A loop valine, immediately ahead of a cysteine, lies at the centre of the site that an antibody Fv covers on a heavy-metal-associated domain-containing protein from Verrucomicrobium. All structures and binding effects described here are computed rather than measured.

Target sequence: MKRFAQSLSLLLAAASLPLLGADPVAKGTEYTATVSGIVCASCKAHVTEALKKLPGVTAVEVTKGAEANTQKVTFAASTDTLTKQDAVNALGESASQYQILSLDKTAK

Starting Fv: VH: QVQLQQSGTELMRPGASVKISCKAFGYTFTDYAMNWMKQRPGQGLDWIGYILTNDGRTTNNRKFKGKATLTVDRSSSTAYMELSSLTSEDSAVYYCARFDQDDFSFDYWGQGTLVTVSA VL: DIVLTQSPTYLAVSLGQRATISCRASESLLYQDDNYLHWYQQKPGQPPKLLIYRATNLESGIPARFSGSGSRTDFTLTINPVETDDVATYYCQQSYELPSTFGSGTKLEIK

Co-folded model of the target and the binder:
Amino acid sequence: MKRFAQSLSLLLAAASLPLLGADPVAKGTEYTATVSGIVCASCKAHVTEALKKLPGVTAVEVTKGAEANTQKVTFAASTDTLTKQDAVNALGESASQYQILSLDKTAK
Amino acid sequence: QVQLQQSGTELMRPGASVKISCKAFGYTFTDYAMNWMKQRPGQGLDWIGYILTNDGRTTNNRKFKGKATLTVDRSSSTAYMELSSLTSEDSAVYYCARFDQDDFSFDYWGQGTLVTVSA
Amino acid sequence: DIVLTQSPTYLAVSLGQRATISCRASESLLYQDDNYLHWYQQKPGQPPKLLIYRATNLESGIPARFSGSGSRTDFTLTINPVETDDVATYYCQQSYELPSTFGSGTKLEIK
């Protein structure tokens, strides 16, 4: 859908962070979640804002999922160790409505 | 051809319960959430809630909390809505409608089921 | 809850003329360049039928004389030209937030 232009542009904007450290600010690690319960526009916004609490996440894209009654939620994070439980924890109380069925690193 | 076929007219007494069916044809039932709407004569439409047909999770409008219970039977591609503790306020036509996950619209509707509750 | 206010409640239009139906939302329905406002036609004794999705998109199989416009809180359904088959009640519906809500309807008649 719109994943290529939006995701890449927003991820590159995050690389401009003036962080002190030995390593350059890395291009974020891209993740794809399969989520159920996103049935309204504000539902997308709630999931988006919740996932932006994860390390380095500044943009979240919600598109049609490959599985029935799901959405594909794509974002980049500043760490490559995120787990499904981390995403569930970011949703907080909303995890009862928005179930994260899987979280995987996106193949390049 | 996508079609949603609902059960027939129900003539009910106050205090009873009724279960309305909505059988899906022409598509994979578990690919689309099923929604339910209420329309009283000469009035607009109220959204009752939806059921995710793949796993049975539901979300109901709070106006219908304790009134409507949504279920599915995946083996028969049929959605159900049960209305409990019927009153004259429940007299209406009830529709099932398929949810389009891309556009968030209701792209196909059942023909409607008239429920009449008479004292 | 988002209230959808339709106007007019009743609309009489001559055959071949333009009908314009308004839907105003109590909150913006715009999210990421899409407005989650839909239009349905309901003829007596029939279920609603989807005409327009996300404010401006014509549903497959619907005649091109139906069109939708507007954004955020102000939306319009236009029927041009009006034909006898268009005698019906028209509803707007939002899927921006739960609960999903409908407008109170506009009944179109031929005068």

Binder residues are marked HC (heavy chain) or LC (light chain), and unmarked residues belong to the target. Numbering is sequential along each chain and follows no antibody scheme.

In the starting model, V39 is surrounded by HC Y50, HC F99, HC F104 and LC L98. The light chain meets the helix beginning at A41, while the heavy chain reaches K64, the loop around N69, and Q99.

## Mutant 1

LC Y36->A/LC L98->T is predicted to weaken binding relative to the starting design. The CDR-L1 tyrosine rests against A41 and the CDR-L3 leucine against V39 and C40, whereas their smaller replacements hardly reach these residues. HC N54 also loses its hold on N69. Reduced packing is a likely cause, though neither change is tested alone. The starting design remains the current lead.

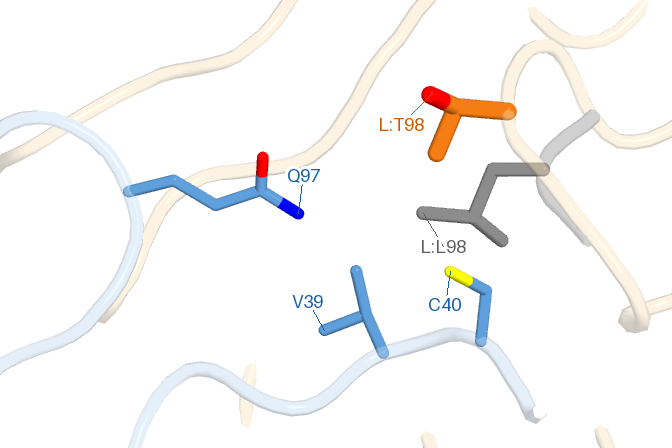
LC L98->T, with the old side chain in gray, the new one in orange, and target V39, C40 and Q97 in blue. These views use one predicted model apiece and draw its polar contacts as dashes; the text follows the consensus of the predictions, so the two can differ.

## Mutant 2

With HC Q101->R/HC D102->S, the modelled interface improves. The CDR-H3 glutamine only grazes the target. Arginine lies against K64 and N69 and hydrogen-bonds to the backbone of G65, E67 and T70, while its own backbone bonds to Q71. HC F104 also gains contact with Q71.

The serine gives up a salt bridge to K64, and the arginine brings a like charge near that lysine. Its guanidinium group is well suited to a loop's backbone carbonyls, however, which plausibly outweighs both costs. Both changes are carried forward.

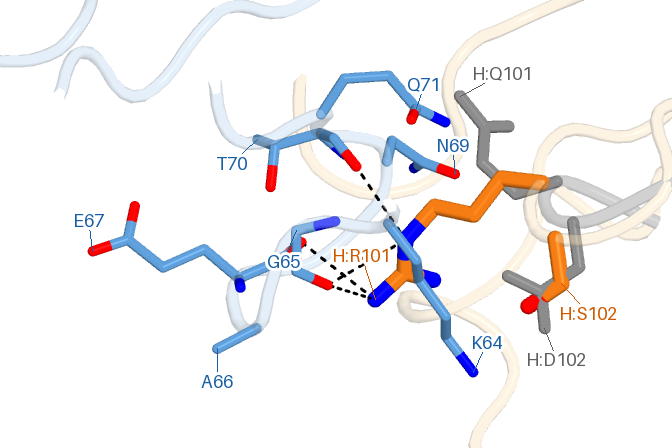
HC Q101->R/HC D102->S beside target K64, G65, E67, N69, T70 and Q71.

## Mutant 3

HC Y32->N/HC F99->M weakens predicted binding compared with the current lead. HC position 32 stays at the fringe of N69, and methionine still contacts V39. Nearby, HC R101 loses its packing against N69 and HC F104 its contact with Q71, although new hydrogen bonds appear elsewhere. The aromatic rings may help shape the heavy-chain loops, but direct contacts do not explain the result.

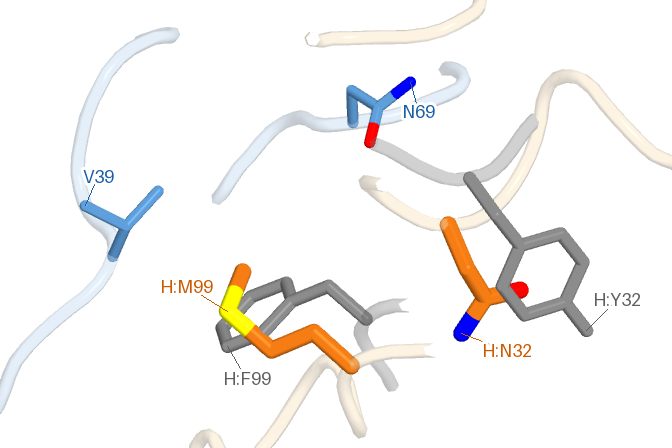
HC Y32->N/HC F99->M with target V39 and N69.

## Mutant 4

With HC R57->K/HC R101->E, the modelled interface deteriorates sharply. In CDR-H2, lysine still touches Q99 but lacks the arginine's hydrogen bonds to S36, Q99 and the backbone of S96 and Q97. Glutamate gains a salt bridge to K64 and a bond to the N69 backbone, yet loses the bonds to G65, E67, T70 and Q71. Matching the charge of K64 apparently cannot make up for losing both networks.

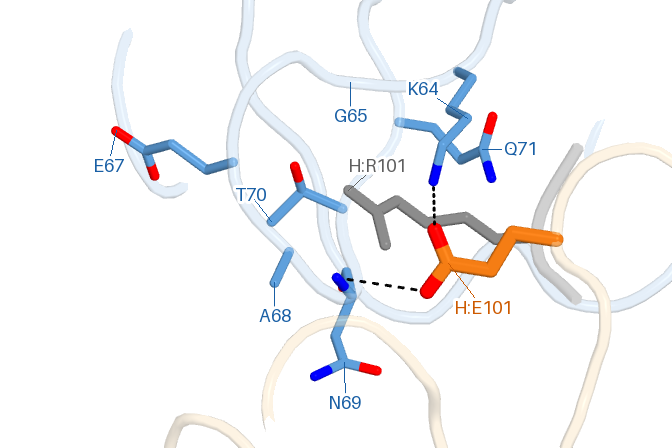
HC R101->E beside target K64, G65 and E67 through Q71.

## Mutant 5

HC F104->I/LC L98->G is predicted to weaken binding greatly. In the current lead, the phenylalanine spans V39, C40, K44 and Q71, and the leucine flanks V39. The mutant cannot be placed reliably on the target, so its contacts are unknown. Loss of nonpolar cover around V39 is a reasonable inference.

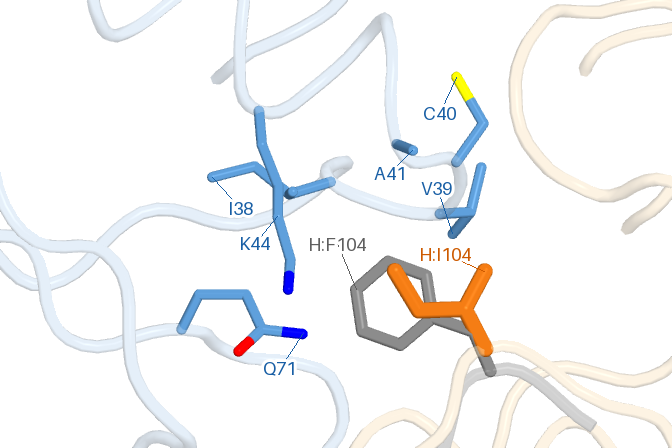
HC F104->I with target V39, C40, K44 and Q71.

## Mutant 6

HC Y32->S/HC Y50->K/HC R57->K/HC F104->M causes a large deterioration of the modelled interface. No dependable binding geometry emerges. The changes remove two rings from V39, put a charge in place of one, and replace the arginine that bonds to S36 and Q99. Any of these could contribute.

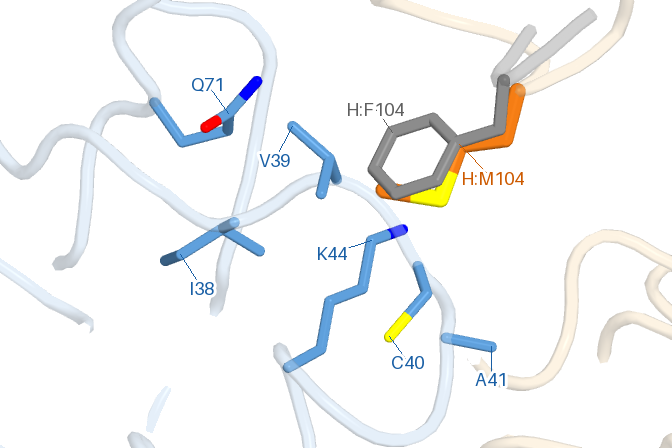
HC F104->M with target I38 through A41, K44 and Q71.

## Mutant 7

LC Q32->E leaves predicted binding essentially unchanged. Neither side chain at this CDR-L1 position makes a lasting contact with the target, which probably explains why the added charge matters little. The change is not kept.

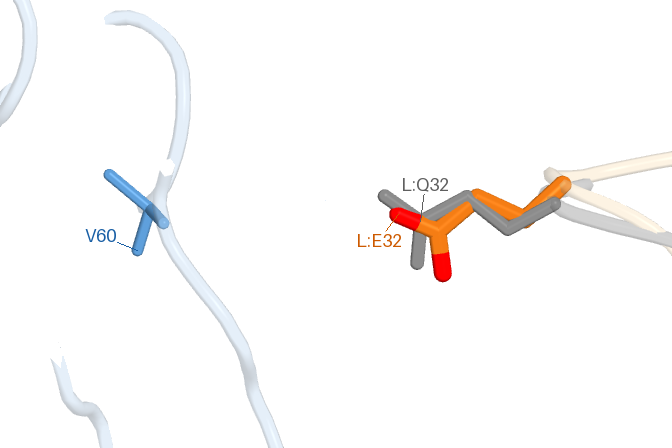
LC Q32->E with target V60.

## Mutant 8

With LC Y96->H, the modelled interface holds steady. Histidine lies against A41 as tyrosine does and preserves the backbone hydrogen bonds to A41 and S42. This CDR-L3 position seems to work largely through its main chain, so another ring can serve. The current lead keeps tyrosine.

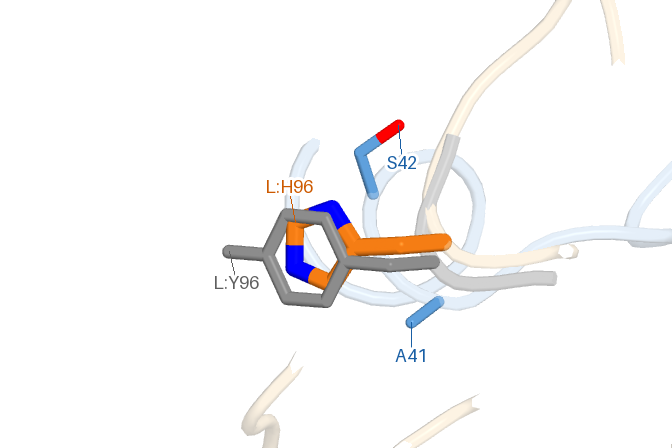
LC Y96->H beside target A41 and S42.

## Mutant 9

HC Y32->L/HC R57->G/HC F104->H/LC Y96->P is predicted to weaken binding severely. The complex is too uncertain for new contacts to be assigned. Proline may distort the backbone that bonds to A41 and S42, glycine removes the side chain reaching Q99, and histidine offers V39 a more polar partner. Their effects cannot be separated.

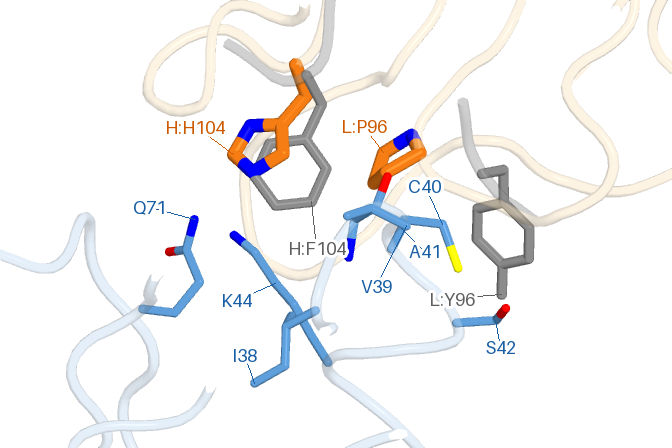
LC Y96->P/HC F104->H, laid onto the earlier design's pose, with target I38 through S42, K44 and Q71.

## Mutant 10

The modelled interface deteriorates markedly with LC Y36->K/LC Y96->R. Both tyrosines contact A41 in the current lead, and LC Y36 also hydrogen-bonds to K44. The mutant has no reliable placement. Two flexible, positive side chains probably suit neither the small nonpolar A41 nor the positive K44.

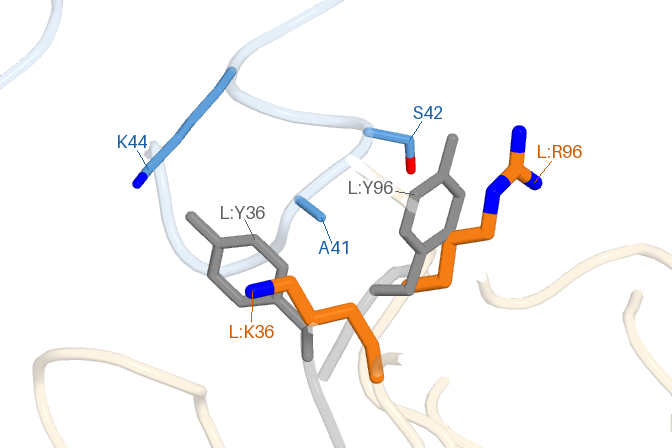
LC Y36->K/LC Y96->R with target A41, S42 and K44.

## Mutant 11

HC Y50->S/HC S102->N/LC Y31->F/LC Y96->N greatly weakens predicted binding. Serine at HC position 50 scarcely reaches V39. Asparagine at LC position 96 keeps the bonds to S42 but loses both packing and backbone bonding with A41. By contrast, LC F31 retains the contacts with A41, K44 and A45, and HC N102 stays peripheral. The two lost rings are therefore the likelier causes, although neither is isolated.

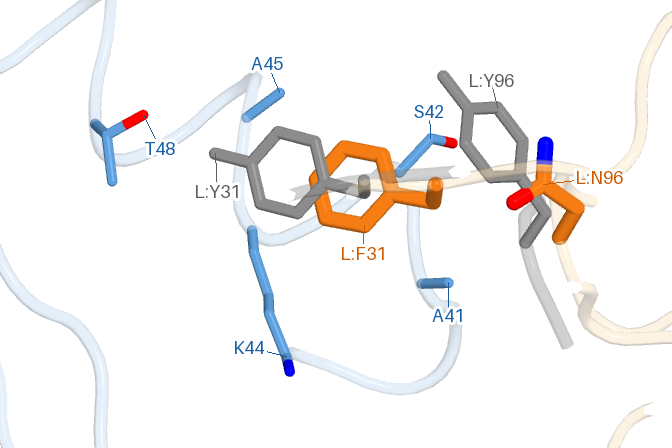
LC Y31->F/LC Y96->N with target A41, S42, K44, A45 and T48.

## Mutant 12

With HC F99->N/HC S102->D/HC F104->Y/LC Y96->R, binding is predicted to be far weaker. Aspartate restores the residue that originally paired with K64, but the model is too uncertain to show whether the salt bridge returns. The other changes all add polarity at positions facing V39 or A41, which may disrupt nonpolar packing.

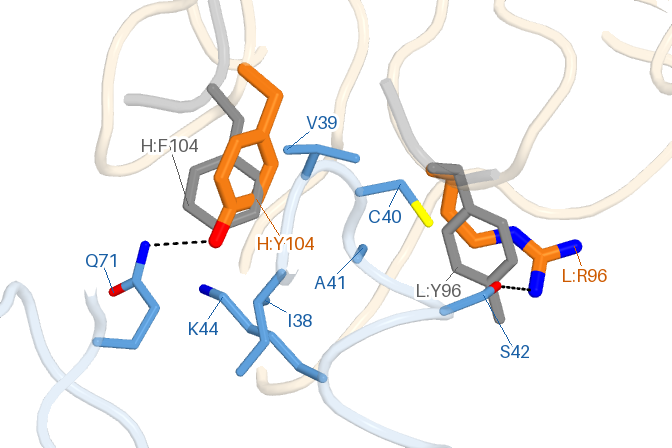
HC F104->Y/LC Y96->R with target I38 through S42, K44 and Q71.

## Mutant 13

HC R101->G is predicted to weaken binding. Glycine keeps the main-chain bond to Q71 but loses the packing against K64 and N69 and the hydrogen bonds to G65, E67 and T70. This single change indicates that the arginine side chain helps in the model despite the nearby positive charge.

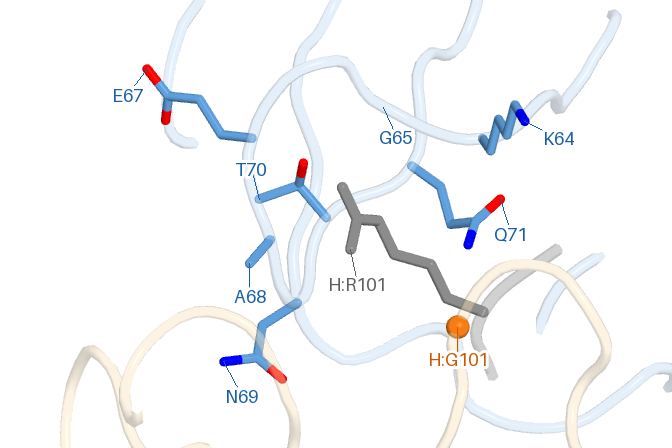
HC R101->G beside target K64, G65 and E67 through Q71.

## Mutant 14

HC L52->F is predicted to strengthen binding. The CDR-H2 leucine packs only against N69, whereas phenylalanine also reaches G37 and V39. The larger ring appears to bridge the two target loops and extend the nonpolar cover of V39. HC R57 loses its bond to the S96 backbone, but the change joins the current lead.

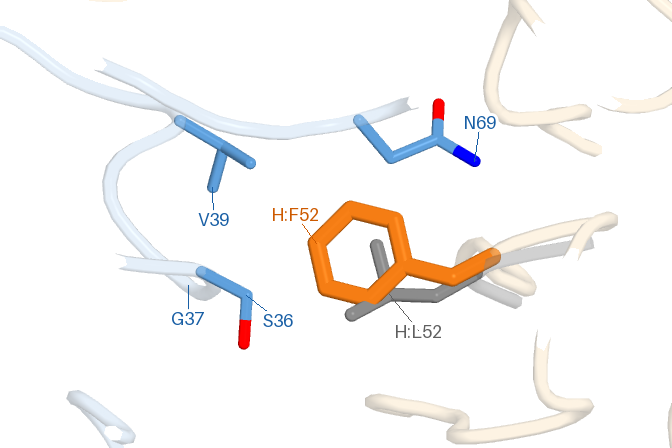
HC L52->F with target S36, G37, V39 and N69.

## Mutant 15

With HC D31->E/HC D55->T/LC T56->S/LC L98->Q, the modelled interface improves. The longer glutamate in CDR-H1 settles against A68, and LC Q98 contacts C40 where leucine contacted V39. HC position 55 and LC position 56 make no persistent target contact before or after. HC N54 gains a bond to the A68 backbone, and HC R57 exchanges its bond to S36 for one to the S96 backbone. No single change can be credited, and all four are kept.

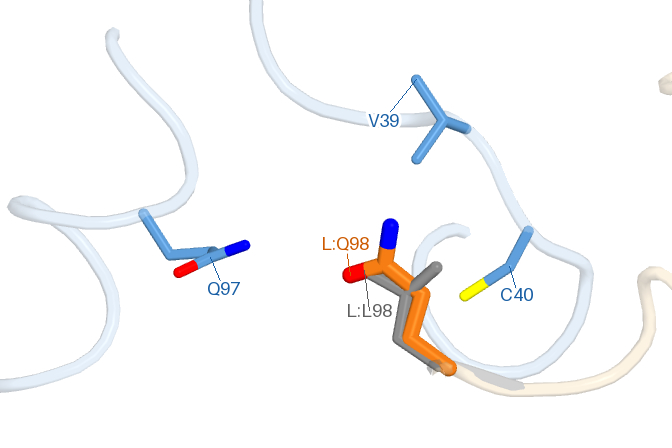
LC L98->Q with target V39, C40 and Q97.

## Final design

The best design carries HC D31->E/HC L52->F/HC D55->T/HC Q101->R/HC D102->S/LC T56->S/LC L98->Q. Its interface is modelled with confidence, and it is predicted to bind far more strongly than the starting Fv.

Final Fv: VH: QVQLQQSGTELMRPGASVKISCKAFGYTFTEYAMNWMKQRPGQGLDWIGYIFTNTGRTTNNRKFKGKATLTVDRSSSTAYMELSSLTSEDSAVYYCARFDRSDFSFDYWGQGTLVTVSA VL: DIVLTQSPTYLAVSLGQRATISCRASESLLYQDDNYLHWYQQKPGQPPKLLIYRASNLESGIPARFSGSGSRTDFTLTINPVETDDVATYYCQQSYEQPSTFGSGTKLEIK

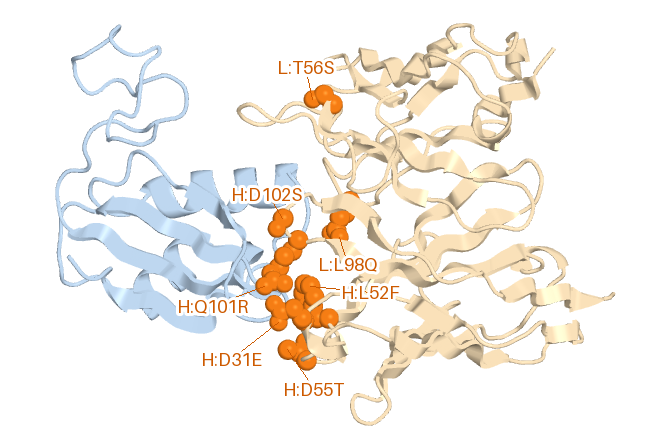
The final complex, with the target in pale blue, the binder in pale orange, and side chains that differ from the start as orange spheres.

## What the predictions favor

The predictions favor an aromatic enclosure of V39, formed by HC Y50, HC F52, HC F99 and HC F104. Among these, only HC F52 is supported by a single change. They also favor arginines that hydrogen-bond to the target backbone: HC R101 at the loop from G65 to T70 and, on less direct evidence, HC R57 near S96 and Q99.

At the A41 helix, the preferred arrangement has rings at LC positions 31, 36 and 96, with the CDR-L3 backbone bonded to A41 and S42. Tyrosine and histidine serve about equally at LC position 96. LC position 98 accommodates leucine or glutamine, while smaller residues there appear only in mutants with weaker predicted binding.

The models disfavor combinations that shrink the rings around V39 or make them more polar, and those that put positive charges beside A41 and K44. They also argue against giving up HC R101, whose backbone-directed hydrogen bonds appear to matter more than charge pairing with K64.